# A Two-Helix Minibinder Against CbiX

A tryptophan near the start of a helix offers a broad aromatic face at this site on CbiX, a cobalamin biosynthesis protein from Betaproteobacteria. Across it lies a 67-residue minibinder. All structures and binding changes here come from a computational model that assesses predicted interfaces; none is measured.

Target sequence: MPTQHAFILFAHGARDPQWALPFRQLAESLSLRRPDCLVRLAFLELMTPSLADCVDALCADGVTEIQIVPAFMATGAHLRRDLPELVEALQLRHPGISLHVSTALGEALPVQHAMADWIAGLCVQATASSSDAIGQTSAKAANTG

Starting binder: SPGSSEEEKKFKEKLEKLIEAIEDAAFVLILFGMFAEKFGYSEEEIKAFIKAVKSSLEDAFKEFLSN

Co-folded model of the target and the binder:
Amino acid sequence: MPTQHAFILFAHGARDPQWALPFRQLAESLSLRRPDCLVRLAFLELMTPSLADCVDALCADGVTEIQIVPAFMATGAHLRRDLPELVEALQLRHPGISLHVSTALGEALPVQHAMADWIAGLCVQATASSSDAIGQTSAKAANTG
Amino acid sequence: SPGSSEEEKKFKEKLEKLIEAIEDAAFVLILFGMFAEKFGYSEEEIKAFIKAVKSSLEDAFKEFLSN
């Protein structure tokens, strides 16, 4: 089993663990795409594991490179205020590992491109379907009026 | 800032937490919608997830309105 690299999807958390369903699905999808890496979910609050516990556990398992992916729409107060300090402390605690933090998932260009493509596809499908429907409606309106 | 600085700072912090909870809910709903389209979640899964998001927003509003 490849244990050298790990991704941590770092999400806010909520009292009801069903809140995390889409993030669990994302973690599964990532694991399928990167079977050479470990994939974990960690939470800022209200759910376990915390980011710190997650990093400690991965390091105990021999992981040497960790990519933390903040699963947030944007770089907000959590990322600016809390995360850098926590990561610095974790890096000091585990000086032999590479600990990296990506941009917030919603701010990543490939994610933004995927969202834009999805939205544009609705417009093209809706426009093509609406154009067909508009063509039918226009033909129908011309016939009736 | 005298006299109102502590209350203003506390209110701003509570408002930021509420806004962040709303942003988190929006993001998780968008992801859920995209994955539900691809993976076909069951009616039970959808209901459980929506209930959890509703509960998280209710908690955030309750906290914002509390003193």
């Amino acid at each position: 089993m490849p244990t050298q690299h790990a991704f941590i999807l770092f999400a806010h958390g909520a009292r009801d663990p069903q809140w995390a369903l889409p993030f669990r699905q994302l973690a599964e999808s990532l694991s399928l795409r990167r079977p050479d890496c470990l994939v974990r979910l960690a939470f800022l609050e209200l759910m376990t594991p915390s980011l710190a516990d997650c990093v400690d556990a991965l390091c105990a398992d021999g992981v040497t490179e960790i990519q933390i992916v903040p699963a947030f729409m944007a770089t907000g107060a959590h990322l600016r205020r809390d995360l850098p300090e926590l990561v610095e402390a974790l890096q000091l605690r585990h000086p032999g590992i590479s600990l990296h933090v990506s941009t917030a998932l919603g701010e990543a260009l490939p994610v933004q491109h995927a969202m834009a493509d999805w939205i544009a596809g609705l417009c093209v499908q809706a426009t093509a379907s609406s154009s067909d429907a508009i063509g039918q409606t226009s033909a129908k309106a011309a016939n009736t009026g | 800032s005298p006299g109102s600085s502590e209350e203003e700072k506390k209110f701003k912090e509570k408002l930021e937490k509420l806004i962040e909870a709303i942003e988190d809910a929006a993001f998780v709903l968008i992801l859920f919608g995209m994955f539900a389209e691809k993976f076909g979640y069951s009616e039970e899964e959808i209901k459980a997830f929506i209930k959890a998001v509703k509960s998280s927003l209710e908690d955030a509003f309750k906290e914002f309105l509390s003193n």

The binder's first helix sets Phe27 among the target's Phe23, Ala71, Phe72, Met73 and Leu105. Its second rests Phe49 against the target's Trp19, Leu21 and Pro22, and pairs Asp59 with target Arg15. Each step edits the best design so far, so edited residues always belong to the binder.

## Around Trp19

The first step puts lysine in place of Leu15 and asparagine in place of Phe49, and the predicted grip loosens. Position 15 makes no lasting contact either way. Asn49 hydrogen-bonds to the target backbone at Gln18 and Trp19, probably poor compensation for a buried ring. Binder Ser55 also loses its hydrogen bond to target Arg15.

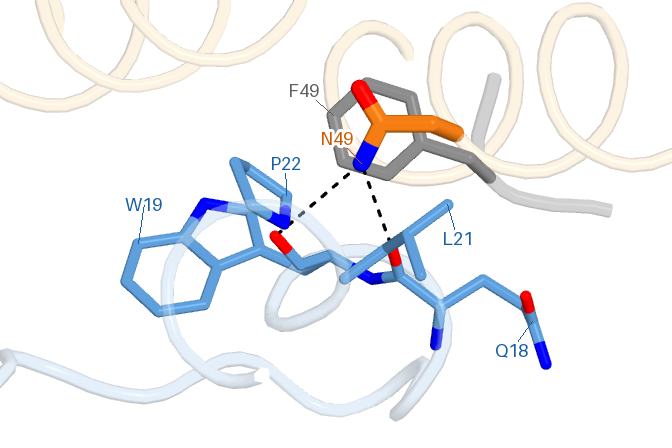
Asparagine (orange) in place of Phe49 (gray), with target Gln18, Trp19, Leu21 and Pro22 (blue). Here and below, any dashes link polar atoms that lie close in one sampled model; the description keeps to bonds found in a majority of the models.

The binder bearing methionine in place of Val28 and leucine in place of Phe49 is predicted to stick far worse than the starting design. Val28 ordinarily meets the target's Pro22 and Phe23, beside the Phe49 patch. Both replacements are hydrophobic, which suggests that shape matters too, but no reliable bound structure emerges to show how.

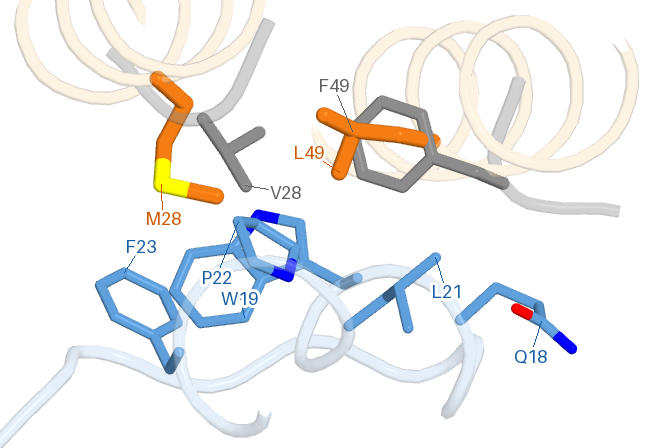
Leucine in place of Phe49 and methionine in place of Val28, with target Trp19, Pro22 and Phe23.

## Along the binder's first helix

With histidine in place of Glu20 and tryptophan in place of Ile30, computed affinity decreases. Glu20 hydrogen-bonds to the target's His78 and Ala77 backbone, whereas histidine merely leans on target Gly76. Trp30 reaches target Met115, but the added packing apparently cannot replace the carboxylate's bonds.

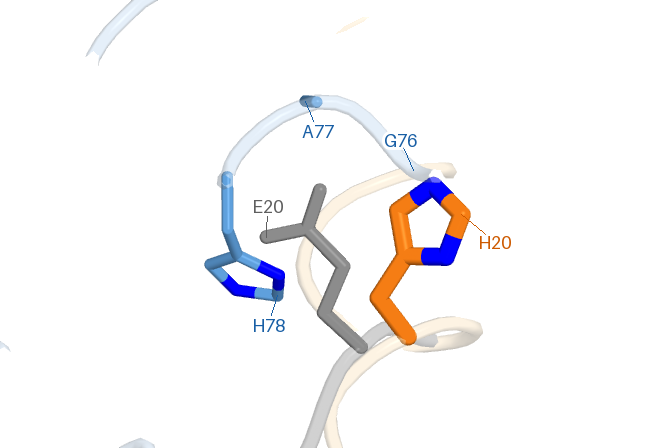
Histidine in place of Glu20, with target Gly76, Ala77 and His78.

It would seem that aspartate in place of Phe32 and valine in place of Phe35 leave predicted affinity far lower. The two rings cover the target's Leu21, Pro22, Gln25 and Leu26, and the variant cannot be placed with confidence. A charge against this largely nonpolar surface is plausibly costly, though the shorter valine may share the blame.

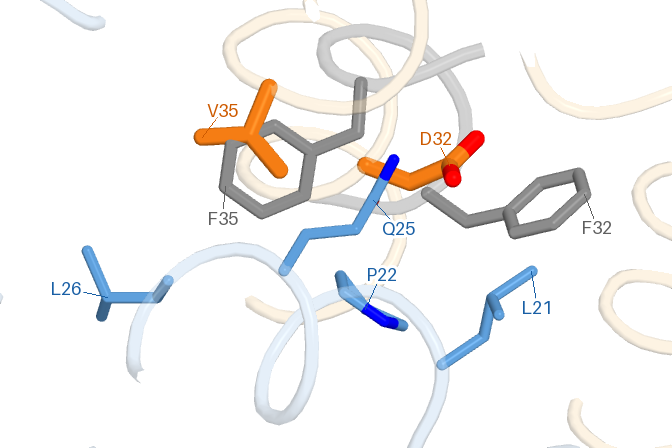
Valine in place of Phe35 and aspartate in place of Phe32, with target Leu21, Pro22, Gln25 and Leu26.

## The turn beside Gln25

Due to threonine in place of Tyr41 and glutamine in place of Lys47, the modelled interaction is reinforced. In the binder's loop, Thr41 trades packing against target Leu21 for a hydrogen bond to target Gln25, whose amide suits a small hydroxyl partner. Position 47 stays clear of the target. Binder Phe39 gains contact with target Glu28, and binder Lys38 moves away from the like charge of target Arg33, although binder Phe35 slips off target Pro22. The benefit may be spread among these shifts. Both edits are carried forward.

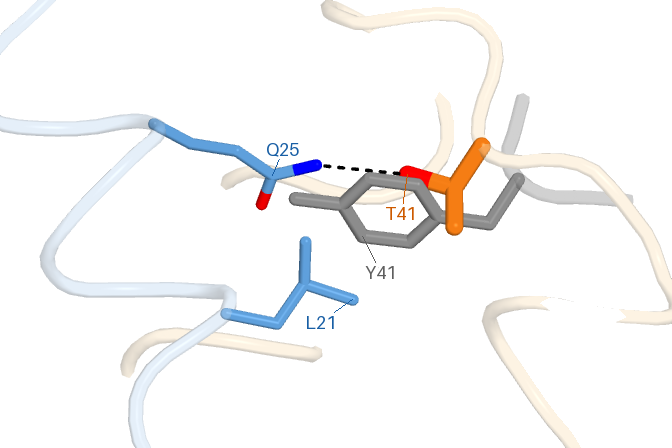
Threonine in place of Tyr41, with target Leu21 and Gln25.

## The nonpolar surface around Met115

The variant with tyrosine in place of Ile30, glutamine in place of Met34 and glycine in place of Ala48 shows a predicted loss of affinity. Tyr30 touches target Met115, as Ile30 by now does. Gln34 gives up methionine's contact with the target's Ala114 and Trp118, Gly48 only grazes target Gln18, and binder Phe32 leaves target Leu21. Thinner packing and glycine's weak helix preference may both contribute.

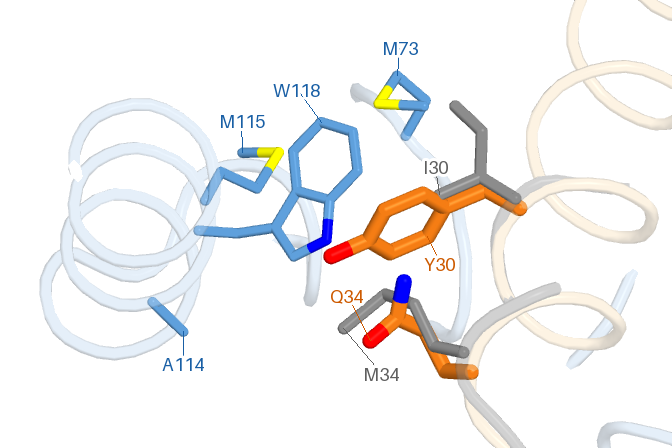
Tyrosine in place of Ile30 and glutamine in place of Met34, with target Ala114, Met115 and Trp118.

With histidine in place of Phe27 and tyrosine in place of Phe35, the computed grip loosens sharply. No trustworthy arrangement of the complex is found. Phe27 normally fills the hydrophobic pocket around target Phe72, and Phe35 touches target Leu26, so more polar rings probably pay to shed water in these surroundings.

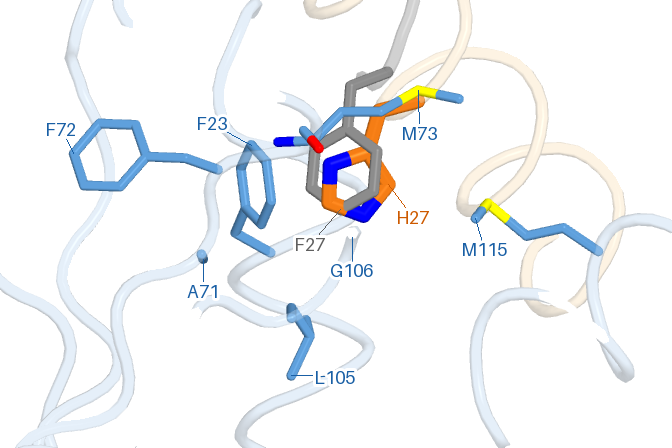
Histidine in place of Phe27, with target Phe23, Ala71, Phe72, Met73 and Leu105.

## The target from Arg15 to Ser29

The binder bearing tryptophan in place of Phe49 and tyrosine in place of Ser56 is expected to stick far worse than the best design so far. Trp49 keeps the target's Trp19 and Pro22 but loses Leu21. Tyr56 lies against the target's His12, Ala14 and Trp19 and hydrogen-bonds to His12, much more than serine manages. Yet binder Phe27 parts from target Phe23, hinting that the added bulk disturbs the fit elsewhere.

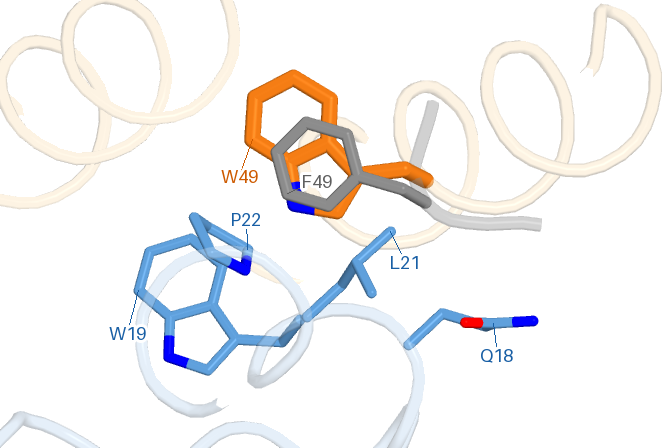
Tryptophan in place of Phe49, with target Gln18, Trp19, Leu21 and Pro22.

As a result of isoleucine in place of Phe39 and serine in place of Asp59, predicted affinity decreases steeply. Ile39 retains target Gln25 but misses Glu28. Ser59 offers target Arg15 a hydrogen bond where aspartate forms a salt bridge, and binder Ser55 releases that arginine. Shorter reach and lost charge pairing are both plausible causes.

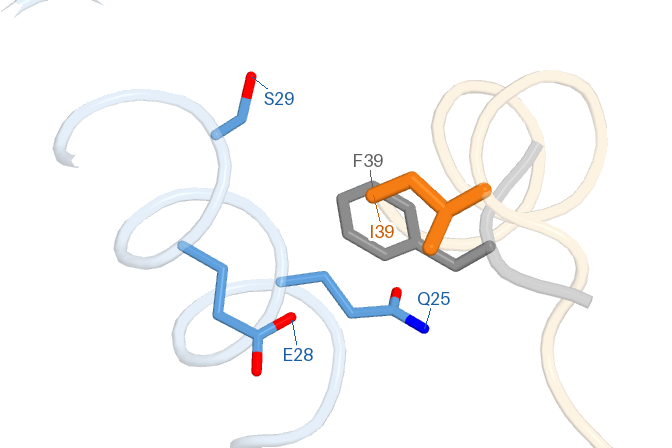
Isoleucine in place of Phe39, with target Gln25, Glu28 and Ser29.

Tyrosine in place of Phe49 and alanine in place of Asp59 appear to leave computed affinity lower. Tyr49 preserves the ring's contacts and adds a hydrogen bond to the backbone of target Trp19. Ala59, however, abandons the salt bridge, and binder Thr41 loses its bond to target Gln25. These losses may outweigh anything the hydroxyl brings.

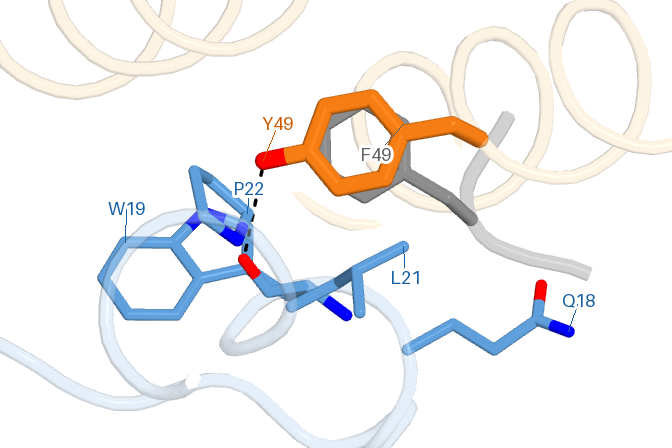
Tyrosine in place of Phe49, with target Gln18, Trp19, Leu21 and Pro22.

Tyrosine in place of Phe39 and asparagine in place of Phe49 undermine the modelled interaction. Both exchange packing for hydrogen bonds, Tyr39 with target Ser29 and Asn49 with the target backbone at Gln18 and Trp19. As in the first step, bonds that must compete with water seem a weak substitute for nonpolar burial.

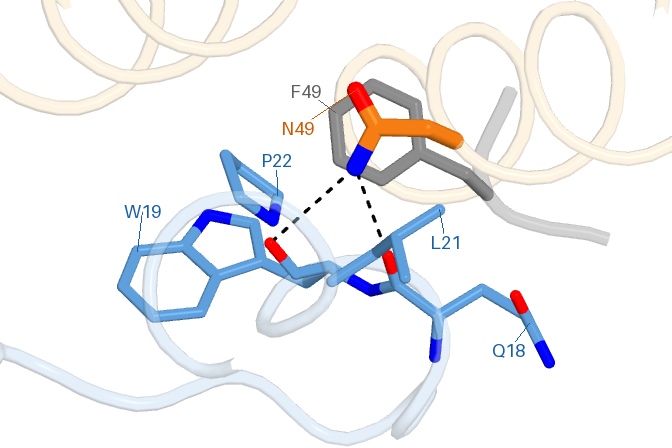
Asparagine in place of Phe49, with target Gln18, Trp19, Leu21 and Pro22.

Asparagine in place of Phe39 and glutamate in place of Asp59 bring a predicted affinity loss. Glu59 maintains the salt bridge to target Arg15, but binder Ser55 again loses its bond there, and Asn39 touches target Gln25 without reaching Glu28. Conserving the charge is evidently insufficient in this pairing.

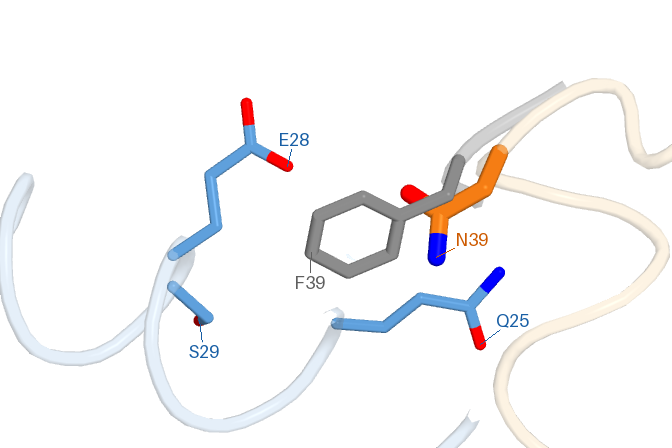
Asparagine in place of Phe39, with target Gln25, Glu28 and Ser29.

With valine in place of Phe35, methionine in place of Ser56 and glutamine in place of Asp59, the predicted grip loosens greatly. Position 35 shifts from the target's Leu26 to its Pro22 and Gln25, and neutral Gln59 scarcely meets target Arg15. Met56 settles against the target's Ala14 and Trp19, apparently without making up the difference.

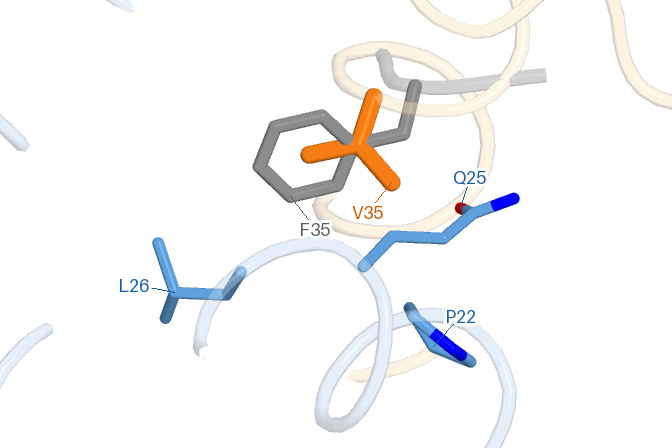
Valine in place of Phe35, with target Pro22, Gln25 and Leu26.

## Between Trp118 and Leu26

The binder bearing isoleucine in place of Met34 and lysine in place of Glu37 is predicted to stick better than the best design so far. Ile34 lacks methionine's contacts with the target's Ala114 and Trp118. Glu37, initially hydrogen-bonded to that tryptophan, has no stable partner by this stage, and neither does lysine. The contacts do not explain the gain. Both edits are kept.

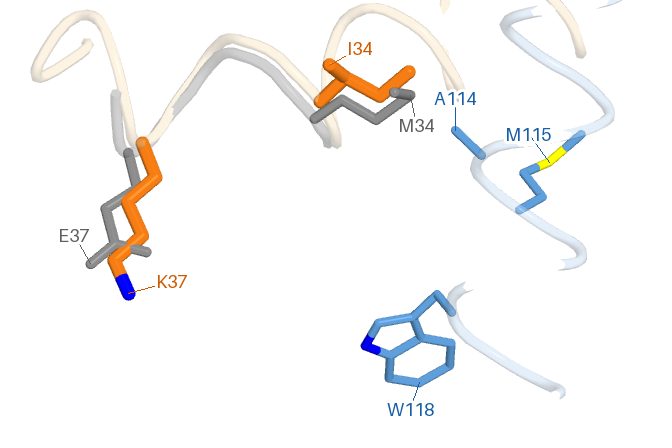
Isoleucine in place of Met34 and lysine in place of Glu37, with target Ala114, Met115 and Trp118.

As a result of glycine in place of Phe32, methionine in place of Phe35 and tyrosine in place of Ile46, computed affinity increases. Gly32 only brushes target Pro22, while flexible Met35 spans the target's Pro22, Gln25 and Leu26. Position 46 remains out of contact. Binder Phe27 gains target Met115, and binder Ile30 and Ile34 gain target Trp118, so shedding bulk may let the helix settle differently. All three edits are carried forward.

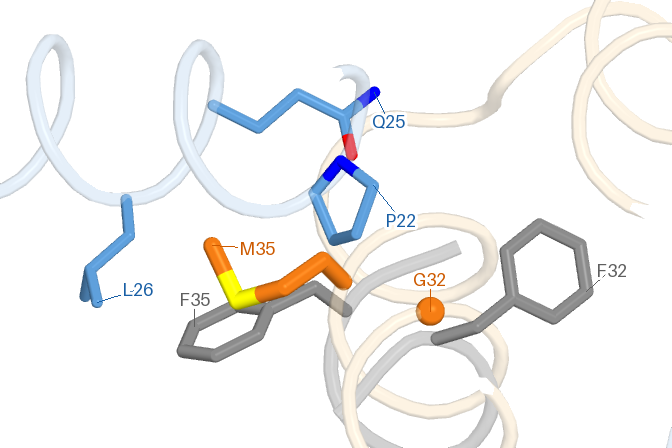
Methionine in place of Phe35 and glycine in place of Phe32, with the old binder laid onto the new pose beside target Pro22, Gln25 and Leu26.

It would seem that methionine in place of Ile34, tyrosine in place of Phe39 and isoleucine in place of Tyr46 leave predicted affinity much lower. Met34 adds contact with target Ala114, while Tyr39 hydrogen-bonds to target Ser29 and leaves Glu28. Binder Lys38 loses its own bond to that serine, and binder Glu45 parts from target Leu21. The hydroxyl may simply displace an existing partner, though this hardly explains so large a drop.

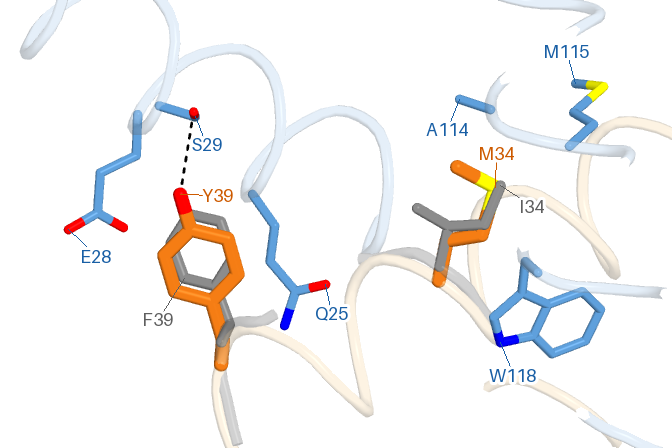
Methionine in place of Ile34 and tyrosine in place of Phe39, with target Gln25, Glu28, Ser29, Ala114, Met115 and Trp118.

## The whole interface

The best design overall comes from the fifteenth step and carries Gly32, Ile34, Met35, Lys37, Thr41, Tyr46 and Gln47. It is predicted to bind far better than the start, through a confidently modelled interface.

Final binder: SPGSSEEEKKFKEKLEKLIEAIEDAAFVLILGGIMAKKFGTSEEEYQAFIKAVKSSLEDAFKEFLSN

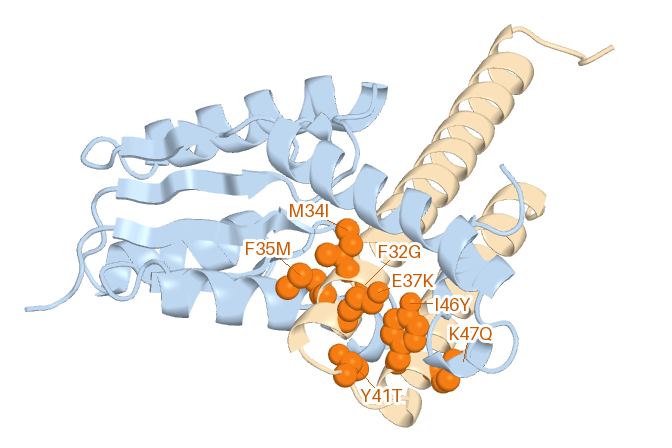
The final complex, with the target pale blue, the binder pale orange and side chains that differ from the start as orange spheres.

Because no edit is tested alone, preferences at single positions remain inferences. The predictions favor a binder with phenylalanine at 27 in the target's Phe72 pocket, at 49 against its Trp19, Leu21 and Pro22, and at 39 along its Gln25 and Glu28. Around these rings they favor polar anchors: Glu20 for target His78, Asp59 for target Arg15 and Thr41 for target Gln25. In between, the preferred combination is isoleucine at 30 and 34 against the target's Met115 and Trp118, with methionine at 35 reaching target Leu26 and glycine at 32.

The predictions disfavor a charge at binder position 32, valine at 35, bulky residues at 30 or 56, and every replacement tried for Asp59. They also repeatedly count against designs that alter Phe39 or Phe49, even when the replacement adds a hydrogen bond.